User: The target is a DUF6894 domain-containing protein from Methylobacterium: MPRFYFDIHDEEWNRDTTGHEFSNLDDAIAQAKRTLPAMALDHLPQNGDHHTVTVLVTDEDGRPVYTATLSFNGLLLGR

The starting binder is a nanobody: QVQLVESGGGLVQAGDSLRLACAASGIDVDDAYLGWFRQAPGKEREYIARIIWVVDKAYYADSVKGRYTISRDNAKNTAYLQMNSLKPEDTANYYCAAQIEPGSGRYVDTYDYWGQGTQVTVSS

Here is the predicted structure of the unmutated complex.
Amino acid sequence: MPRFYFDIHDEEWNRDTTGHEFSNLDDAIAQAKRTLPAMALDHLPQNGDHHTVTVLVTDEDGRPVYTATLSFNGLLLGR
Amino acid sequence: QVQLVESGGGLVQAGDSLRLACAASGIDVDDAYLGWFRQAPGKEREYIARIIWVVDKAYYADSVKGRYTISRDNAKNTAYLQMNSLKPEDTANYYCAAQIEPGSGRYVDTYDYWGQGTQVTVSS
Repeated sequence: MPRFYFDIHDEEWNRDTTGHEFSNLDDAIAQAKRTLPAMALDHLPQNGDHHTVTVLVTDEDGRPVYTATLSFNGLLLGR
Repeated sequence: QVQLVESGGGLVQAGDSLRLACAASGIDVDDAYLGWFRQAPGKEREYIARIIWVVDKAYYADSVKGRYTISRDNAKNTAYLQMNSLKPEDTANYYCAAQIEPGSGRYVDTYDYWGQGTQVTVSS
């Protein structure tokens, strides 16, 4: 089964050196899409009004194959 | 269909180490969104730790950070909680829990499946 690596950037890069096997790229992408919001939710209450989380999916050859970003940008209104 | 069974609890002295296990069935532990919680007598369940295996990212509550470590054995479909430098205030019933869809790891109501718990008692 092909192996994919999930690097995460929130305030710093967290490199995935282990990787995980998936049946295909679509399954790896689905996993990234499910995981990214959960990580954002774990950080939002602590990070104020501006928070960005990015996932970078890399294949076994080191080639980037997918990326996604979630951003939260709060703004106080009435000024 | 999903079952989680905790084990490894017991009576230890302050400063000792203990390793809890969470044996899973009906889900693959390597793909799971697992959390660990504890409940001391007369208190609410307290978040301890959570792991997102697919990105190898673990989170720990401040009360246990540096003392507790999550690991796994995929051949046994089992997750572990290594607890070091135990204190009397760590005395509690310890639970593992799993999310079907990933949500915030800190909140009890985001977890769909729970084990029955394993008691850890730390004497002074």

How does it sit on the target?

Model: The predictions cannot place it with any confidence. Every structure and outcome here is computed, not measured in a lab. Residues are numbered sequentially along each chain, without an antibody scheme. Each trial mutates the reference, meaning the best design so far.

User: What's the binding verdict on changing the binder's valine 55 to glutamine in CDR2 and tyrosine 107 to serine in CDR3?

Model: Neither original residue has a reliable partner, and no real change is predicted. The binder still has no settled position, so contacts explain nothing. The starting design remains the reference.

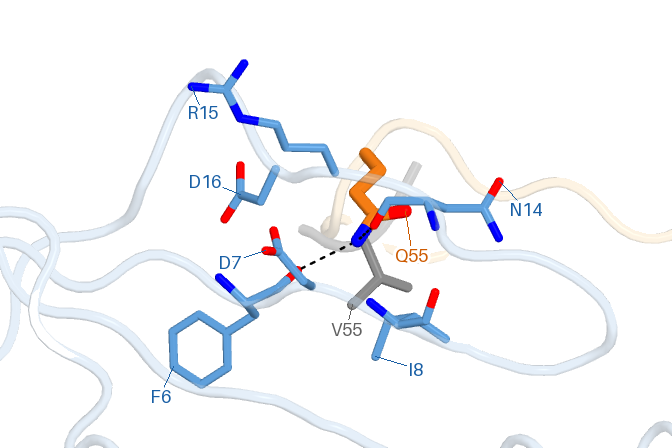
Valine 55 to glutamine, with the old binder overlaid on the new pose, the old side chain gray, the new orange, and target Phe6, Ile8 and Asn14 blue. The close-ups each come from a single predicted structure, whose polar contacts are dashed; only those that persist from model to model count as bonds in the text.

User: Would proline 102 to leucine with glycine 105 to methionine, in the still unplaced CDR3, bind less well than the reference?

Model: Yes, the prediction is weaker binding. Proline and glycine both influence loop shape, but without a trustworthy pose the cause stays open.

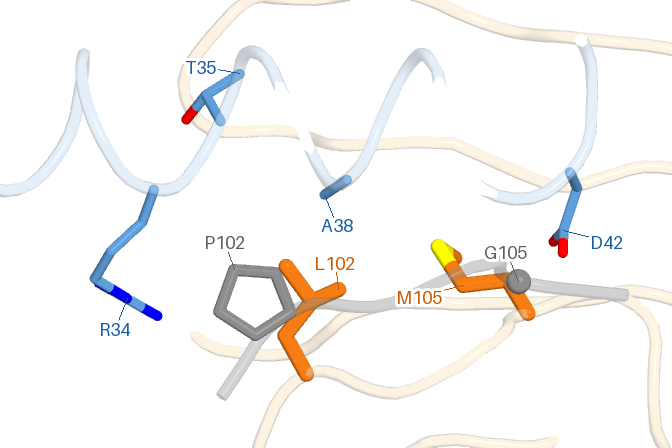
Proline 102 to leucine and glycine 105 to methionine, with target Arg34, Thr35, Ala38 and Asp42.

User: What would you anticipate from aspartate 30 to tyrosine in CDR1 and valine 55 to phenylalanine, where neither original has defined contacts?

Model: A large predicted improvement, making this the reference. Tyr30 rests against target His20, while Phe55 nestles among the target's strand residues Phe6, Ile8 and Val55 and helix residues Ala32, Thr35 and Met39. The ring probably fills this largely hydrophobic pocket better than valine can, though the mutations share the credit.

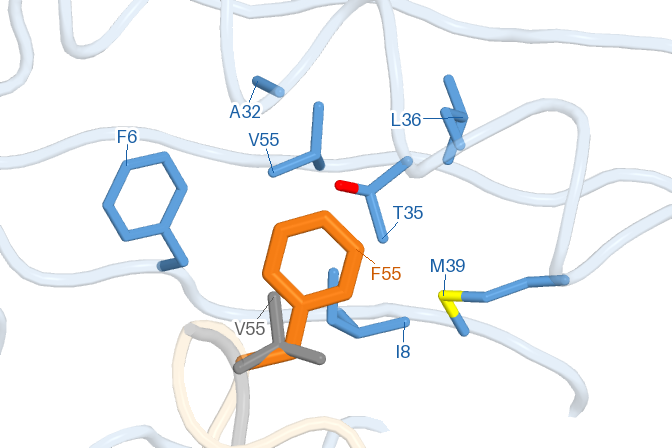
Valine 55 to phenylalanine, with target Phe6, Ile8, Thr35 and Met39.

User: Binder Tyr30 leans on target His20, and binder Tyr33 hydrogen-bonds to target Gln31 and Thr35. What's the verdict on tyrosine 30 to lysine with tyrosine 33 to phenylalanine?

Model: Unfavorable, with weaker binding predicted. Lys30 finds no lasting partner, and Phe33, lacking the hydroxyl, only grazes target Gln31 and Thr35. Either loss could be responsible.

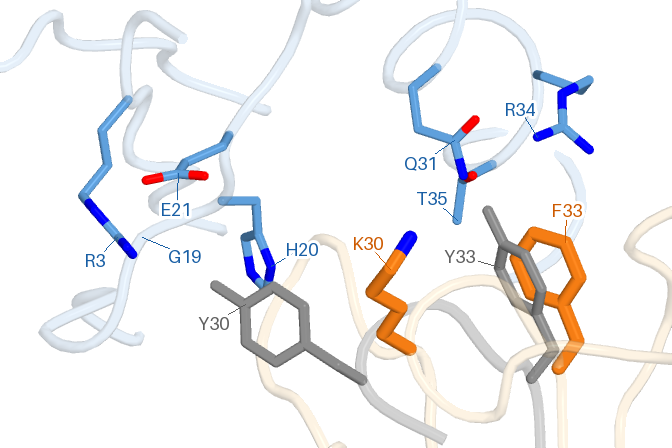
Tyrosine 30 to lysine and tyrosine 33 to phenylalanine, with target His20, Gln31 and Thr35.

User: In CDR3, Ser104 and the Gly105 backbone hydrogen-bond to target Asp42. Would serine 104 to histidine with glycine 105 to tyrosine weaken binding?

Model: Yes, predicted binding is far weaker, and the pose becomes uncertain. The bulkier side chains may keep the loop from approaching the target's carboxylate.

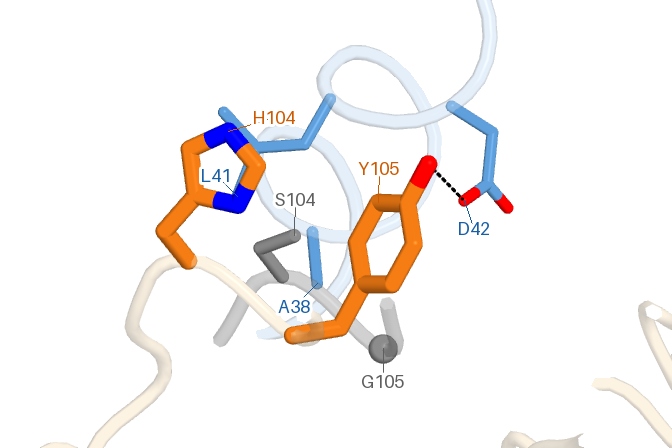
Serine 104 to histidine and glycine 105 to tyrosine, with target Ala38, Leu41 and Asp42.

User: Binder Pro102 lies against target Arg34 and Thr35, while binder Arg106 touches target Gln46 and hydrogen-bonds to the target's Asp42 backbone. What do you expect from proline 102 to tyrosine with arginine 106 to lysine?

Model: A predicted decline. Tyr102 adds contact with target Ala38, and Lys106 keeps the backbone bond but leaves target Gln46. Binder Tyr33 loses its hold on target Gln31 and Thr35, which suggests the new ring displaces it.

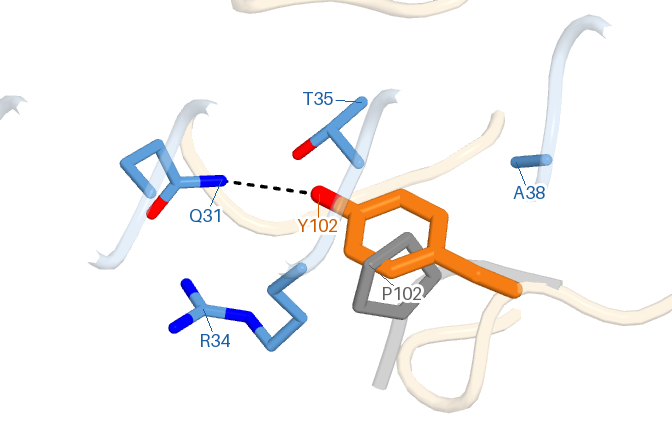
Proline 102 to tyrosine, with target Gln31, Arg34, Thr35 and Ala38.

User: With binder Phe55 in the pocket and Ser104 bonded to target Asp42, what's the verdict on phenylalanine 55 to leucine plus serine 104 to leucine?

Model: Strongly unfavorable, with much weaker predicted binding and no dependable pose. Leucine may underfill the pocket, and its side chain cannot replace serine's hydrogen bond. This trial cannot separate those effects.

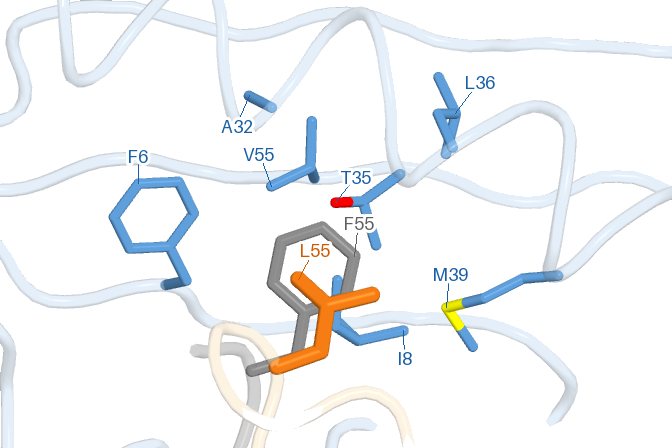
Phenylalanine 55 to leucine, with target Phe6, Ile8, Leu36 and Met39.

User: Would tyrosine 30 to aspartate with serine 104 to threonine bind less well? The originals contact target His20 and Asp42, respectively.

Model: Yes, it is expected to bind less well. Asp30 hydrogen-bonds to target His20, and Thr104 keeps the bond to target Asp42 while touching target Leu41. Binder Val54 leaves target Phe6, but the contacts offer no clear explanation. Since the pose survives without Tyr30, Phe55 looks like the main anchor.

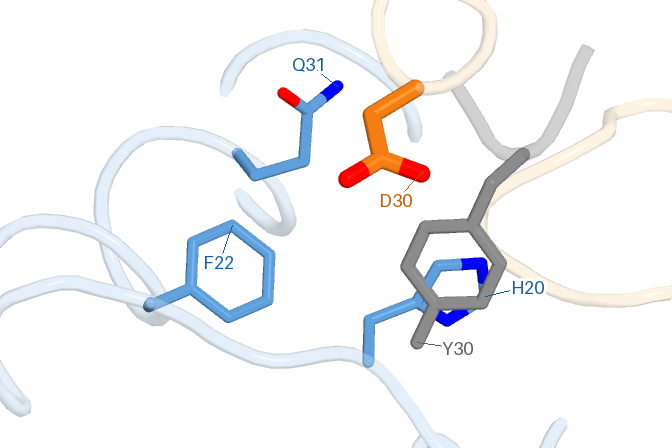
Tyrosine 30 to aspartate, with the old binder overlaid on the new pose, beside target His20, Phe22 and Gln31.

User: What would you anticipate from tyrosine 30 to glycine and proline 102 to tryptophan? That tyrosine meets target His20, and the proline meets target Arg34 and Thr35.

Model: A steep predicted decline, leaving the binder's position unresolved. Glycine removes a packing surface and tryptophan may crowd the target helix, so either could contribute.

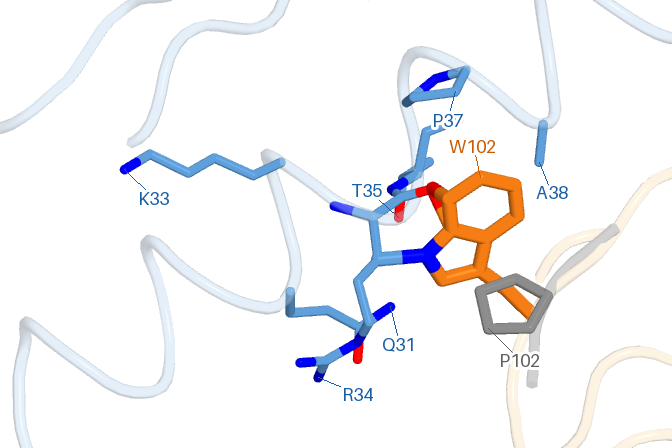
Proline 102 to tryptophan, with target Arg34, Thr35 and Ala38.

User: Binder Tyr33 bonds to target Gln31 and Thr35, whereas Ile100 in CDR3 has no consistent partner. What's the verdict on tyrosine 33 to lysine with isoleucine 100 to valine?

Model: Very unfavorable: modelled binding is far weaker, and no clear pose emerges. Lysine gives up the ring and may bring positive charge near target Arg34, though the valine could also matter.

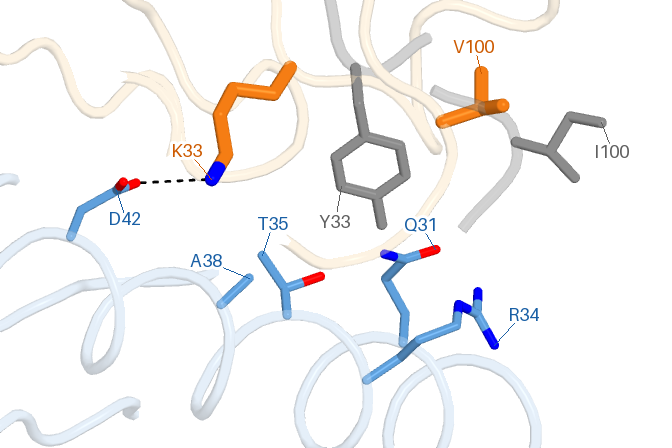
Tyrosine 33 to lysine and isoleucine 100 to valine, with target Gln31, Arg34 and Thr35.

User: Binder Tyr33 also presses against target Thr35. Binder Asp56 bonds through its backbone to target Asn14 and sits against the like-charged target Asp16. Would tyrosine 33 to tryptophan with aspartate 56 to lysine bind less well?

Model: Yes, computed binding weakens. Lys56 keeps the backbone bond and forms a salt bridge with target Asp16, and binder Lys57 gains one with target Asp10. Trp33 touches target Thr35 and Ala38 but lacks tyrosine's hydrogen bonds, a loss that may outweigh the better charge pairing.

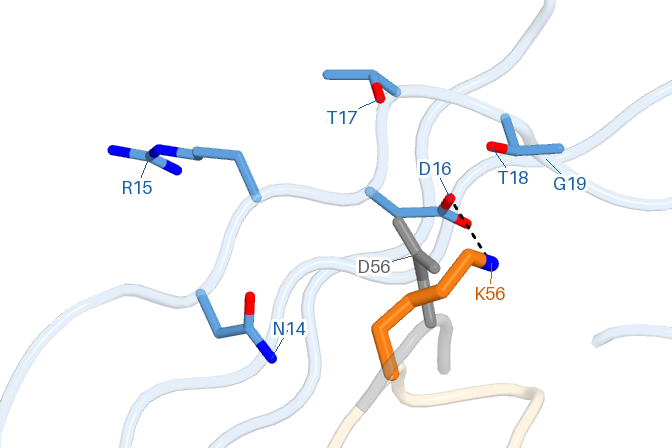
Aspartate 56 to lysine, with target Asn14, Arg15 and Asp16.

User: What do you expect from tyrosine 33 to lysine and phenylalanine 55 to methionine, replacing the ring beside target Thr35 and the ring in the pocket?

Model: A large drop in predicted binding, with no reliable placement. Flexible methionine may be a poor substitute for a flat ring, but Lys33 also appears in an earlier large decline, so the blame is uncertain.

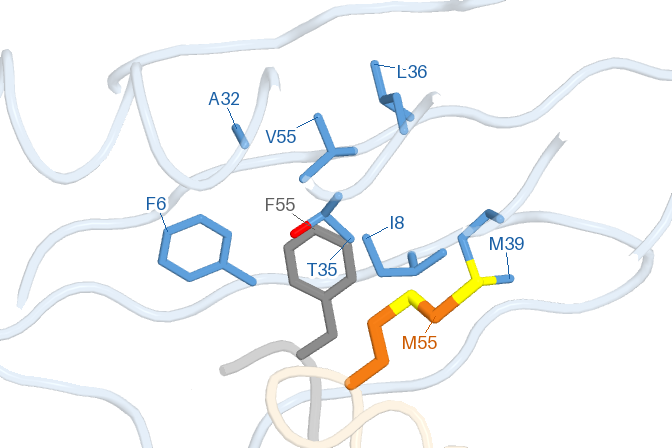
Phenylalanine 55 to methionine, with target Phe6, Ile8 and Met39.

User: Would phenylalanine 55 to leucine, in the pocket, with aspartate 56 to lysine, beside target Asn14 and Asp16, bind less well?

Model: Yes, far less well in the prediction, and the pose is again doubtful. Lys56 is compatible with a defined pose in another trial, so suspicion falls on the missing ring.

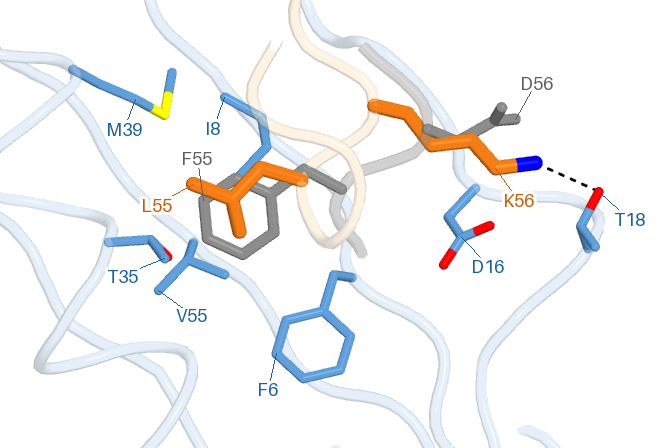
Phenylalanine 55 to leucine and aspartate 56 to lysine, with target Phe6, Ile8, Asp16 and Met39.

User: Binder Ala32 makes no lasting target contact, while binder Val54 touches target Phe6, His20, Phe22 and Gln31. What would you anticipate from alanine 32 to leucine with valine 54 to leucine?

Model: A predicted improvement, and both mutations enter the reference. Leu54 lies against target Phe6, Gln31 and Thr35, while Leu32 finds no regular partner. Binder Phe55 trades target Ala32 for Leu36, and the binder's Tyr30 backbone replaces Tyr33 in bonding to target Gln31. The loops may seat better against the helix, through either mutation.

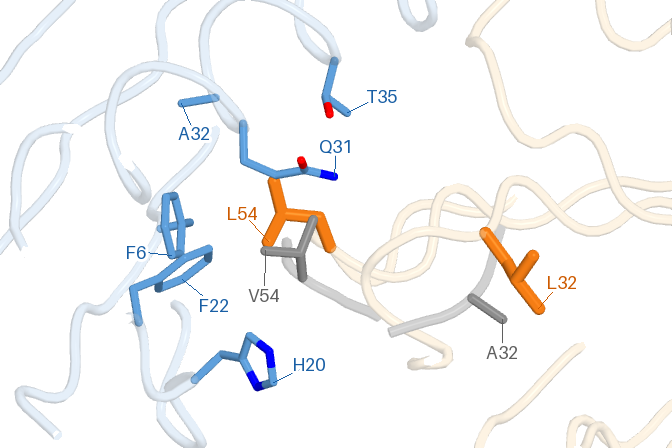
Alanine 32 to leucine and valine 54 to leucine, with target Phe6, Gln31 and Thr35.

User: Binder Phe55 fills the pocket and bonds through its backbone to target Asn14, and binder Ser104 still bonds to target Asp42. What's the verdict on phenylalanine 55 to tyrosine with serine 104 to glycine?

Model: Unfavorable, with far weaker binding predicted. Tyr55 stays in the pocket and hydrogen-bonds to the target's Ala32 backbone, while Gly104 loses serine's bond and merely brushes target Leu41. Burying a hydroxyl may cost more than its bond repays, and glycine may loosen CDR3.

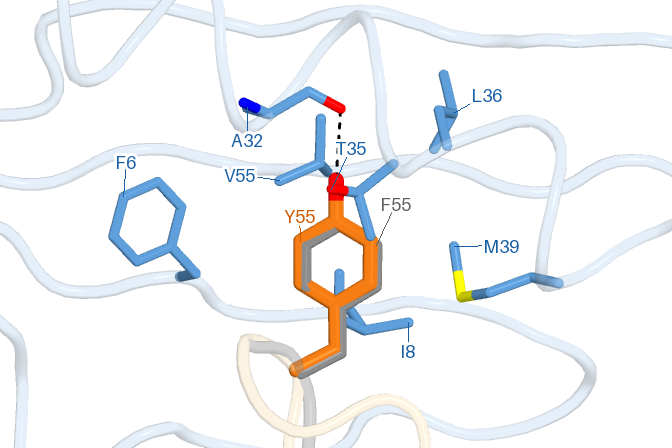
Phenylalanine 55 to tyrosine, with target Phe6, Ile8, Ala32 and Met39.

User: In CDR1, Val29 has no stable target partner and Asp31 just grazes target Gln31. Would valine 29 to serine with aspartate 31 to glutamine bind less well?

Model: No, it is predicted to bind better and becomes the reference. Ser29 has no stable partner either, and the new glutamine only skims target Gln31 and Arg34. Binder Tyr30 gains packing against target Phe22 and Gln31, and binder Tyr33 against target Ala38, though each loses a hydrogen bond. The benefit may come indirectly, from a shift in CDR1.

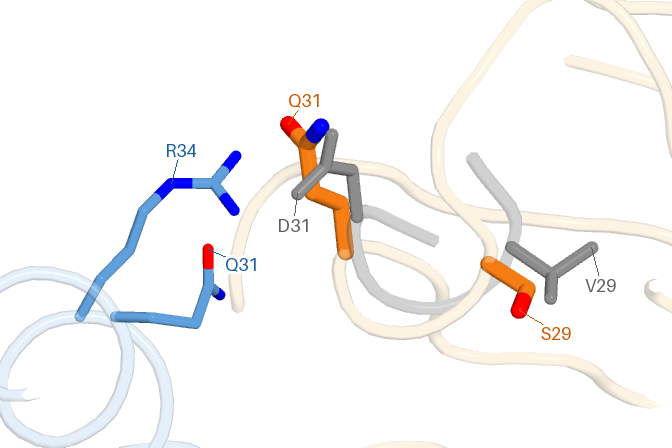
Valine 29 to serine and aspartate 31 to glutamine, with target Gln31 and Arg34.

User: The binder's Ile100 backbone now bonds to target Arg34, and its Ser104 to target Asp42. What do you expect from isoleucine 100 to leucine with serine 104 to leucine?

Model: Essentially no predicted change, so the reference stands. Leu100 preserves the backbone bond, and Leu104 exchanges serine's bond for contact with target Leu41, perhaps an even trade. This suggests that the earlier decline with Leu104 owes more to its companion, Leu55.

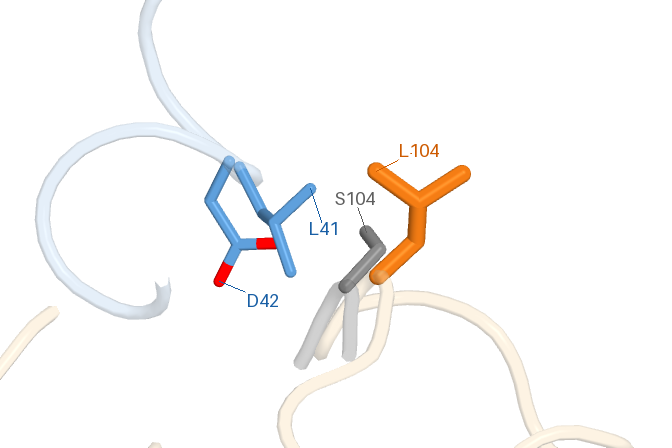
Serine 104 to leucine, with target Leu41 and Asp42.

User: Which design is best overall, and what does this target want?

Model: The best carries Ser29, Tyr30, Gln31, Leu32, Leu54 and Phe55: QVQLVESGGGLVQAGDSLRLACAASGIDSYQLYLGWFRQAPGKEREYIARIIWLFDKAYYADSVKGRYTISRDNAKNTAYLQMNSLKPEDTANYYCAAQIEPGSGRYVDTYDYWGQGTQVTVSS

It is predicted to bind far better than the start, with moderate confidence in its interface.

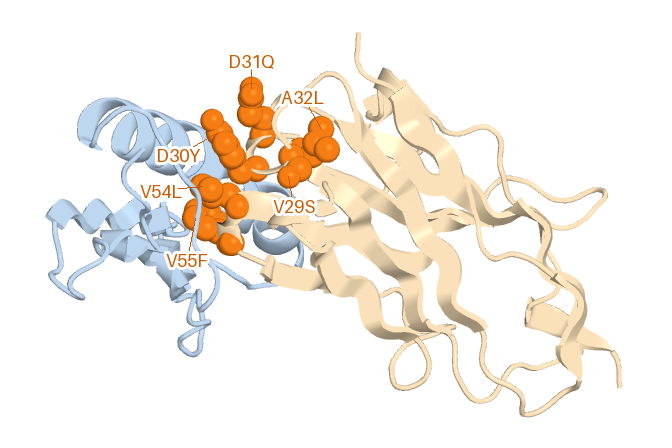
The final complex, with the target pale blue, the binder pale orange and side chains that differ from the start as orange spheres.

Above all, the predictions favor phenylalanine at binder position 55, in the hydrophobic pocket between the target's strands and helix. Around it they favor aliphatic and aromatic packing: Leu54 against target Phe6, Ile52 against target Ala38 and Met39, Tyr30 against target His20 and Phe22, and Tyr33 against target Thr35 and Ala38.

Polar contacts border this core. The backbone at binder positions 55 and 56 bonds to target Asn14, and binder Ser104 and Gly105 bond to target Asp42. Binder Lys57 and Glu101 form salt bridges with target Asp10 and Arg34, respectively, though no trial mutates either.

The predictions disfavor designs with leucine, methionine or tyrosine at binder position 55, replacements for Tyr30 or Tyr33, or bulky residues at 102 and 105, while 104 appears more tolerant. Because the mutations come in pairs, each of these preferences remains an inference.